User: A minibinder covers a mostly helical face of an HxlR family transcriptional regulator from Bacillales, along with neighbouring strands and loops.

The target is: MSDKLREEIKERILNNDYHCEKELTLSIISGKWKVVILWHLGVEGPHRFSELQRLFPKISHKILSNQLRELMEDGIVHREVFPEVPPKVEYSMTALGMTLLPIVELMYEWGKKRIDQIKQESNEKNNEVISDDLNSDAAKVKHQSRI

The starting binder, 94 residues long, is: NDFEVVYLERLLKLLQPHIIFIAKRYAKARRAAGGDDASRKVVRSIRKQLIAAIKAIRAELSELEALTSPEDTADIRKDVEDVISFAENALNSN

In silico complex, binder last:
Amino acid sequence: MSDKLREEIKERILNNDYHCEKELTLSIISGKWKVVILWHLGVEGPHRFSELQRLFPKISHKILSNQLRELMEDGIVHREVFPEVPPKVEYSMTALGMTLLPIVELMYEWGKKRIDQIKQESNEKNNEVISDDLNSDAAKVKHQSRI
Amino acid sequence: NDFEVVYLERLLKLLQPHIIFIAKRYAKARRAAGGDDASRKVVRSIRKQLIAAIKAIRAELSELEALTSPEDTADIRKDVEDVISFAENALNSN
């Protein structure tokens, strides 16, 4: 497929300068925003830069530009310039980039389950504290202070 | 193994709409193309992407079929072949 990869990473691989193959995967998807960018491009199709920035309003222009550049240098994202006036620029997933998407899906699924579990445990802990306070005459003062 | 089969099934399902999107993008770019170099460059670029995507989905289907029986892959094979046919028609249209 594509042999695009940032030269520093490629040199490490060719010199066997790594512990585990997971290091390659991490070097490609590492970054605060890369996994989320890949999800949107892979599932929703091409986006303009401004559309991606609107999805992540806290990301700076410089950071988003750098994240996309690295994904392009690694052969994961493609940038196309359409000859309109003014020119339209779109970012899309490459065929190689799509091969990461099942991995990103599993990361999302795991994260969702864990977030739901944490929220449920927090709610149960709060309910137990309130219930214990209500079952004790001495706890009437403590119960009032927690409201 | 079971993980590799699930991975390939997920990937093949994701590649189907991806290829459809590229094929439609290719057809749109061809309809919009003038005789100028910029238009022809875009058309060639999207054509390369479509060809690469077709090669990819064929390779992934072949990998899945090497790991499973024909009965277990019949539905996904049909869906993939329909998508490839759609994409190849877009490539061969003038």

How do they meet?

Expert: The binder's first helix lies along the target's Met98 to Glu109 stretch, while its second reaches target His78 to Pro83. All structures and binding effects here are computed estimates, untested by experiment. Each mutant is built on and compared with the best design so far.

User: Binder His18 rests against target Met93 and Met98. Does H18I reduce affinity?

Expert: Yes, predicted affinity falls sharply, and no reliable bound arrangement emerges. Branched isoleucine may fit poorly where a flat ring sat.

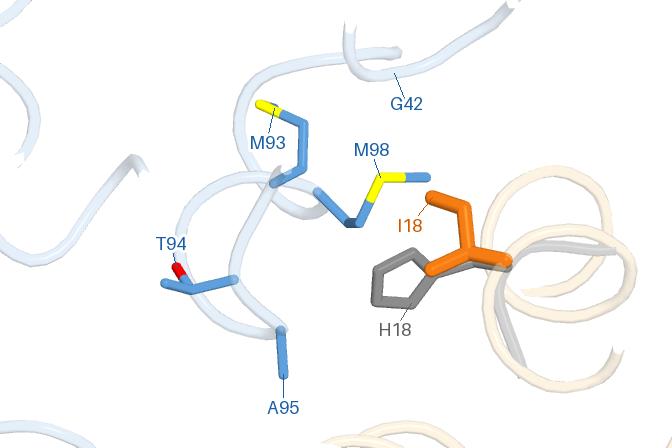
H18I overlaid on the earlier design's pose near target Met93 and Met98, with the old side chain gray, the new orange and target residues blue. Only one of the repeated predictions is pictured each time, with dashes for its possible hydrogen bonds; the description keeps to bonds found in a majority of the models.

User: Binder Arg10 touches target Pro102 and Leu106 and forms salt bridges with Glu105 and Glu109. Consider R10L. Does it raise, lower or preserve binding?

Expert: It lowers predicted binding. Leucine keeps only Pro102, and probably lacks the reach and charge this acidic patch calls for.

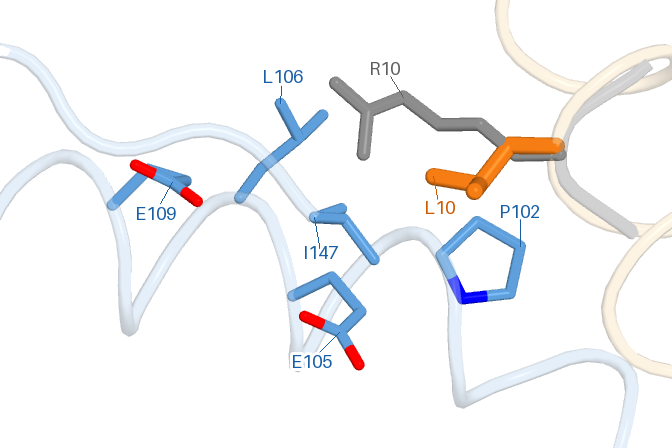
R10L beside target Pro102, Glu105, Leu106 and Glu109.

User: Binder Phe21 has no consistent target contact. Is F21N likely to be harmful?

Expert: No, it is predicted to help, and is kept. Asparagine only grazes target Pro46. Binder Lys28 stops crowding the like-charged target Lys88, but some packing on target Phe82 and Pro83 goes too, so the cause is unclear.

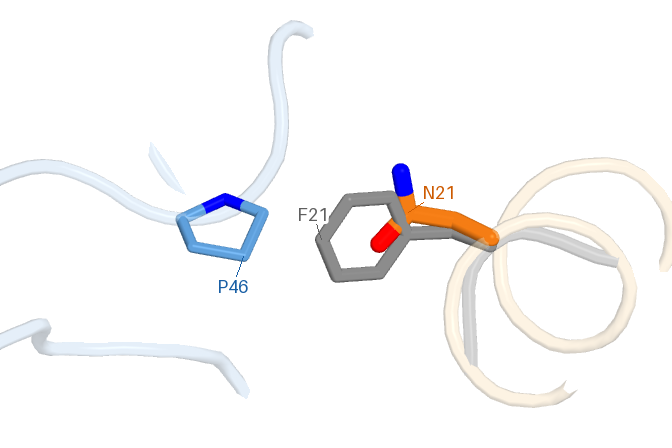
F21N near target Pro46.

User: Binder Ala56 just brushes target Met1 and Ala95. How does A56L affect recognition?

Expert: Modelled recognition improves, so the swap carries forward. Leucine nestles against target Ala95 and Thr99, plausibly filling space that alanine leaves empty.

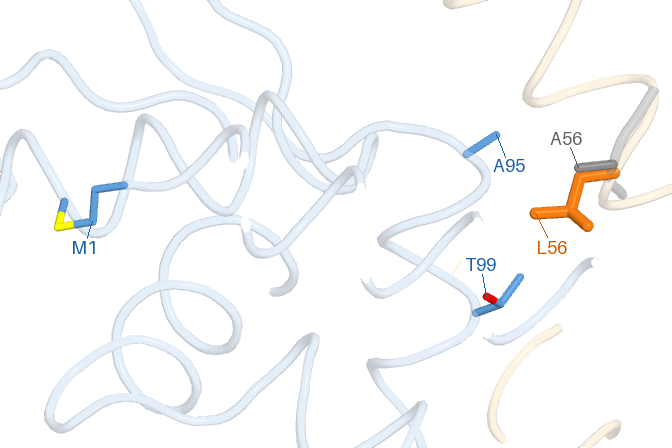
A56L with target Met1, Ala95 and Thr99.

User: Binder Leu15 sits against target Met98. Does L15W reduce affinity?

Expert: Yes, in the prediction it does. Tryptophan adds contact with target Ala95, but binder Leu56 loses target Thr99 and hydrogen bonds to target His78 rearrange. The bulky ring may displace its neighbours.

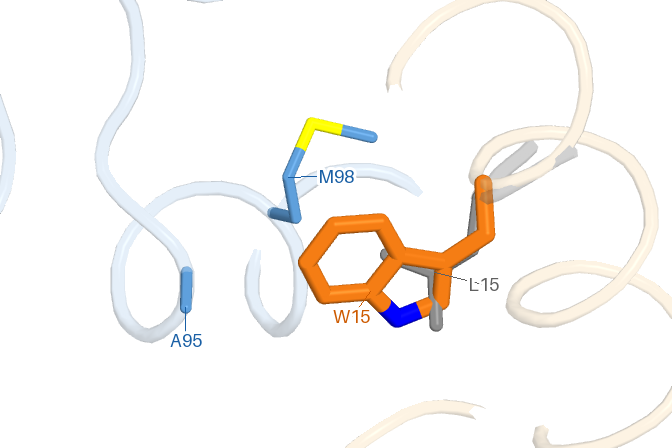
L15W against target Ala95 and Met98.

User: Binder Ala52 skims target Ala95. Consider A52S. Does it raise, lower or preserve binding?

Expert: Predicted binding is about the same, and alanine stays. Serine, also small, makes the same glancing contact.

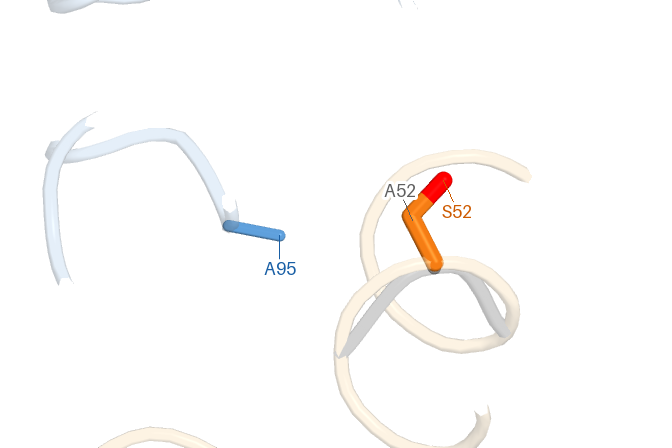
A52S near target Ala95.

User: Binder Tyr7 lies on target Pro102 and hydrogen-bonds to the backbone of target Thr99. Is Y7H likely to be harmful?

Expert: Yes, it is expected to hurt. Histidine retains Pro102 but loses the backbone bond, probably because it cannot reach as far as tyrosine's hydroxyl.

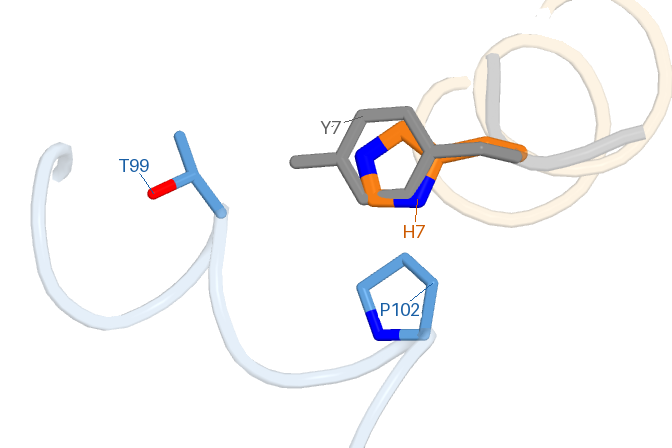
Y7H beside target Thr99 and Pro102.

User: Binder Gln49 currently leans on target His78. What does Q49G do to recognition?

Expert: Recognition suffers in the model. Glycine makes no lasting target contact, and its flexibility may also loosen the helix.

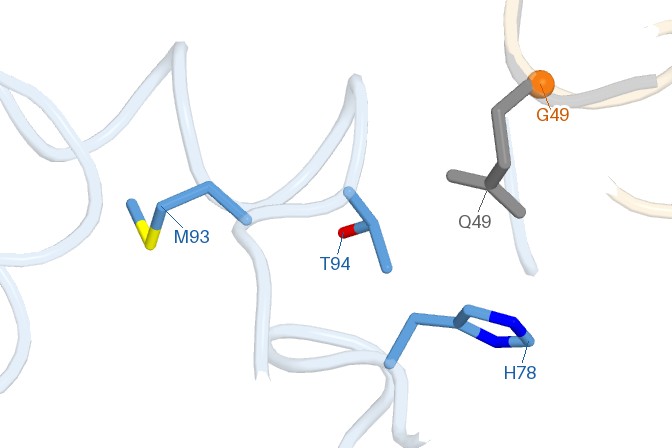
Q49G near target His78, Met93 and Thr94.

User: Binder His18 still contacts target Met93 and Met98, while binder Ala32 has no regular contact. Do H18F and A32L together reduce affinity?

Expert: No, they raise predicted affinity, and both are kept. Phenylalanine touches both methionines and target Ala95, while leucine stays off the target. A flat, nonpolar ring plausibly suits this greasy patch, though neither swap can be credited alone.

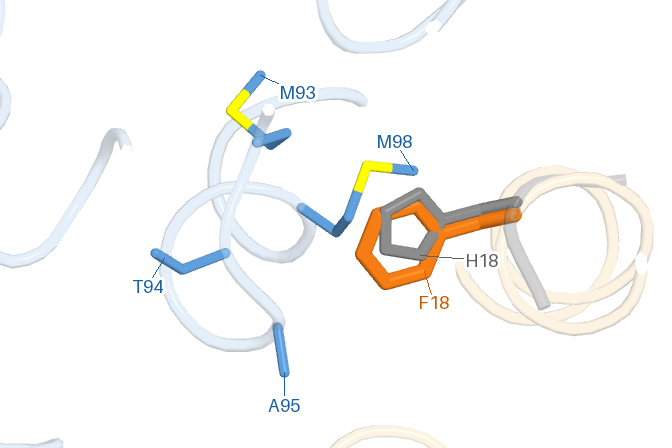
H18F among target Met93, Thr94, Ala95 and Met98.

User: Consider A52M, at the binder alanine that skims target Ala95. Does it raise, lower or preserve binding?

Expert: Computed binding drops. Methionine meets target Met1 instead, and may be too long for this spot.

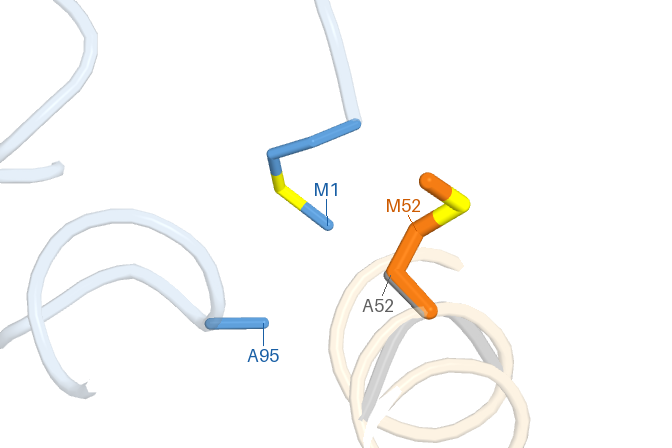
A52M with target Met1 and Ala95.

User: Binder Ala53 also lightly touches target Ala95. Is A53G likely to be harmful?

Expert: No, it is predicted to be neutral, and is not adopted. The faint contact persists, suggesting the methyl group contributes little.

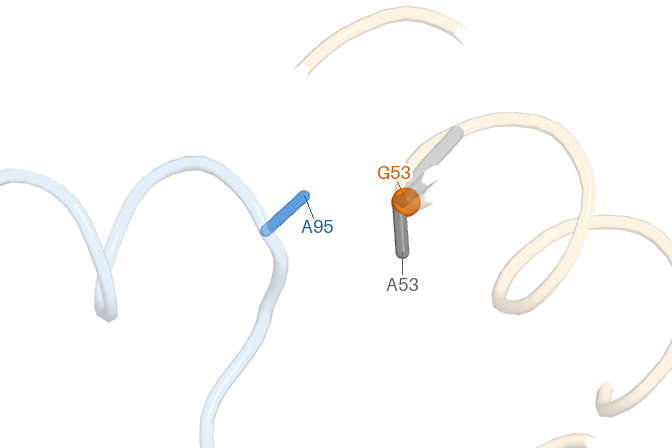
A53G near target Ala95.

User: Binder Arg10 still pairs with target Glu105 and Glu109 and touches Pro102 and Leu106. Can you help me understand how R10E affects recognition?

Expert: Predicted recognition worsens. Glutamate keeps Pro102 but loses Leu106 and both salt bridges, and puts negative charge beside Glu105. Together with the leucine mutant, this points to a need for positive charge.

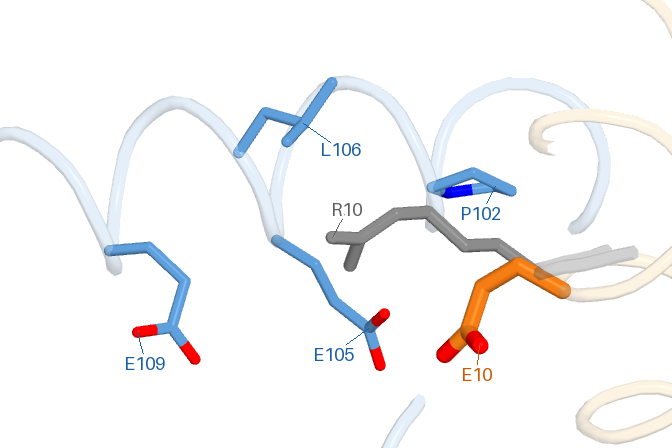
R10E facing target Pro102, Glu105, Leu106 and Glu109.

User: Binder Leu11 contacts target Thr99 and Pro102, binder Gln49 now hydrogen-bonds to target His78, and binder Leu56 contacts target Ala95 and Thr99. Do L11M, Q49I and L56F together reduce affinity?

Expert: Yes, predicted affinity falls steeply, with no dependable model of the complex. Isoleucine cannot make glutamine's hydrogen bond, and the other swaps may disturb packing around Thr99, but their effects cannot be separated.

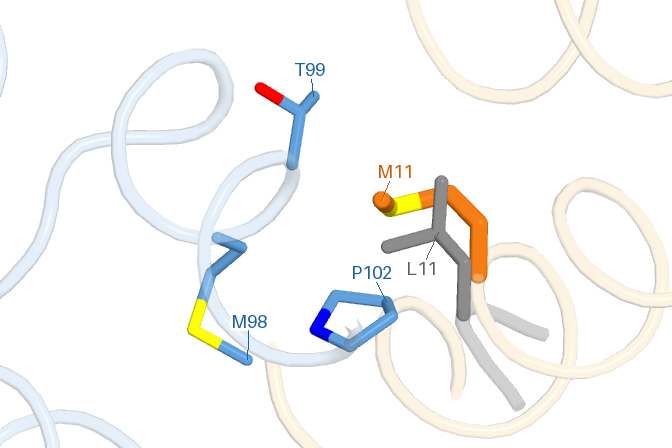
L11M near target Met98, Thr99 and Pro102.

User: Binder Val5 has no persistent target contact. Consider V5I. Does it raise, lower or preserve binding?

Expert: Modelled binding is preserved. Isoleucine is likewise away from the interface, and valine stays.

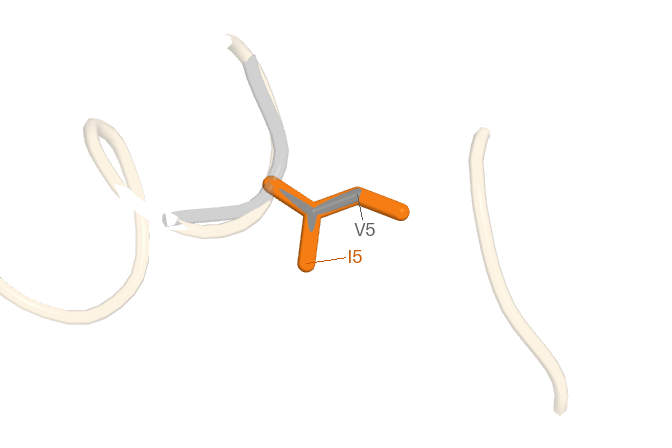
V5I, with no target residue close enough to draw.

User: Binder Leu14 touches target Leu101 and Pro102, binder Ala38 touches target Pro83, and binder Ala52 skims target Ala95. Are L14F, A38P and A52D together likely to be harmful?

Expert: No, they are predicted to be beneficial, and all are kept. Phenylalanine retains leucine's partners and adds target Trp39 and Glu105. Proline stays on Pro83, aspartate grazes target Met1 and Ala95, and binder Leu56 gains Met1. The ring's broader coverage is a plausible explanation, but no mutant isolates it.

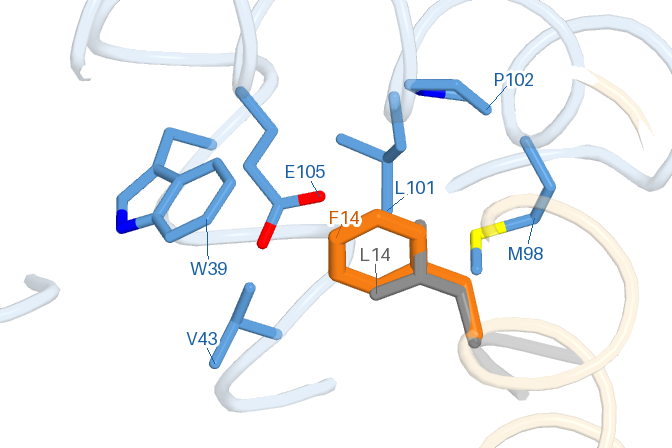
L14F among target Trp39, Leu101, Pro102 and Glu105.

User: Binder Phe18 covers target Met93, Ala95 and Met98. What is the effect of F18N on recognition?

Expert: Recognition is expected to suffer. Asparagine hydrogen-bonds to the backbone of target Gly42 but keeps only Met98 of those three. Since isoleucine also fares poorly here, ring shape seems to matter as well as greasiness.

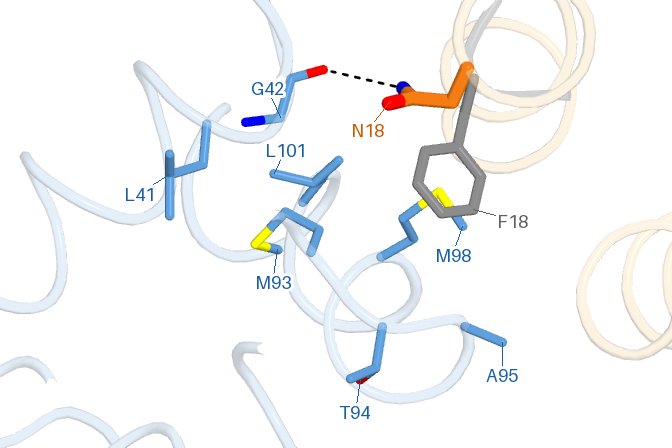
F18N near target Gly42, Met93, Ala95 and Met98.

User: Binder Gln49 now hydrogen-bonds to target His78 and Glu80. Does Q49F reduce affinity?

Expert: Yes, computed affinity declines. Phenylalanine presses on target His78 and Thr94 but forms neither bond. Like glycine, it probably lacks the polar tip this strand surface prefers.

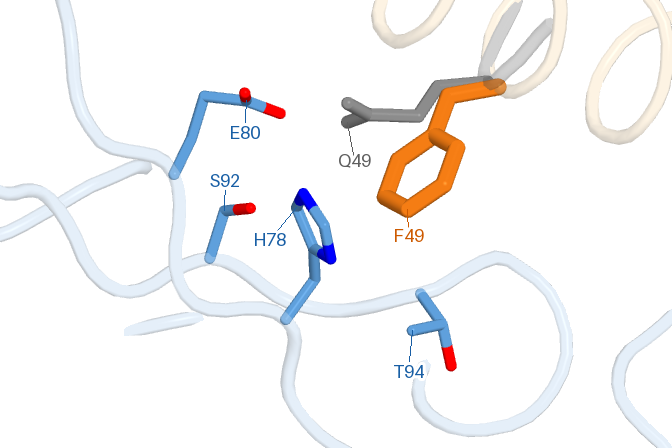
Q49F beside target His78, Glu80 and Thr94.

User: Binder Tyr7 engages target Thr99 and Pro102, binder Phe14 spans target Trp39, Leu101, Pro102 and Glu105, and binder Ser45 hydrogen-bonds to target His78 and Glu80. Consider Y7W, F14I and S45D together. Do they raise, lower or preserve binding?

Expert: They greatly lower predicted binding. Tryptophan gains target Ile103 but loses the Thr99 backbone bond, and isoleucine gives up Trp39 and Glu105. Aspartate trades serine's hydrogen bonds for a like charge beside Glu80, to which binder Gln49 also loses its bond. Any of these could contribute.

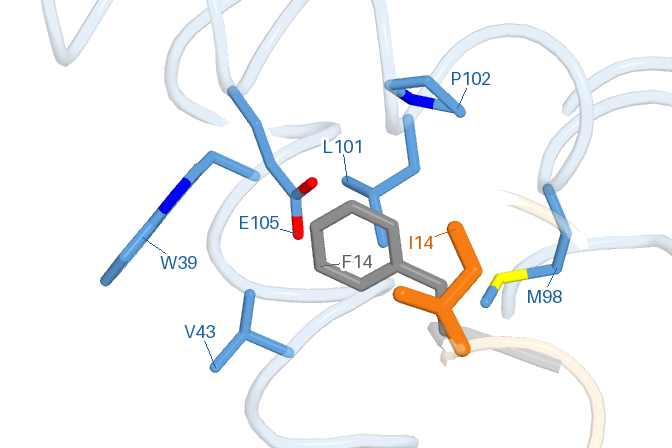
F14I near target Trp39, Leu101, Pro102 and Glu105.

User: Which design is best overall?

Expert: The one carrying L14F, H18F, F21N, A32L, A38P, A52D and A56L. It is predicted to bind far better than the start, with a confidently modelled interface.

Its sequence is: NDFEVVYLERLLKFLQPFIINIAKRYAKARRLAGGDDPSRKVVRSIRKQLIDAIKLIRAELSELEALTSPEDTADIRKDVEDVISFAENALNSN

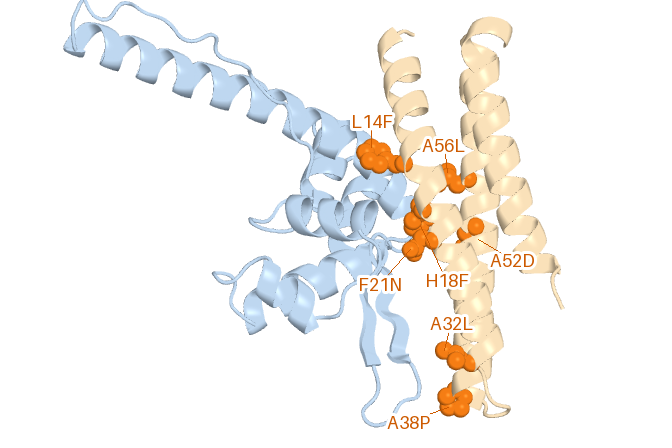
The final complex, with the target pale blue, the binder pale orange and side chains that differ from the start as orange spheres.

User: What does this target want from a binder?

Expert: The predictions favor a well-fitted nonpolar centre. That means leucines at binder positions 11, 15 and 56 against the target's Ala95 to Pro102 stretch, and aromatic rings at 14 and 18 reaching toward target Trp39 and Met93, though both phenylalanines arrive alongside other swaps.

Around that centre, they favor specific polar partners: binder Tyr7 for the target's Thr99 backbone, binder Arg10 for target Glu105 and Glu109, and binder Ser45 and Gln49 for target His78 and Glu80. Asparagine is preferred to phenylalanine at binder position 21, for unclear reasons.

They argue against acidic side chains facing those glutamates, tryptophan at 15, methionine at 52, losing the ring at 18, and trading the polar partners' hydrogen bonds for extra packing.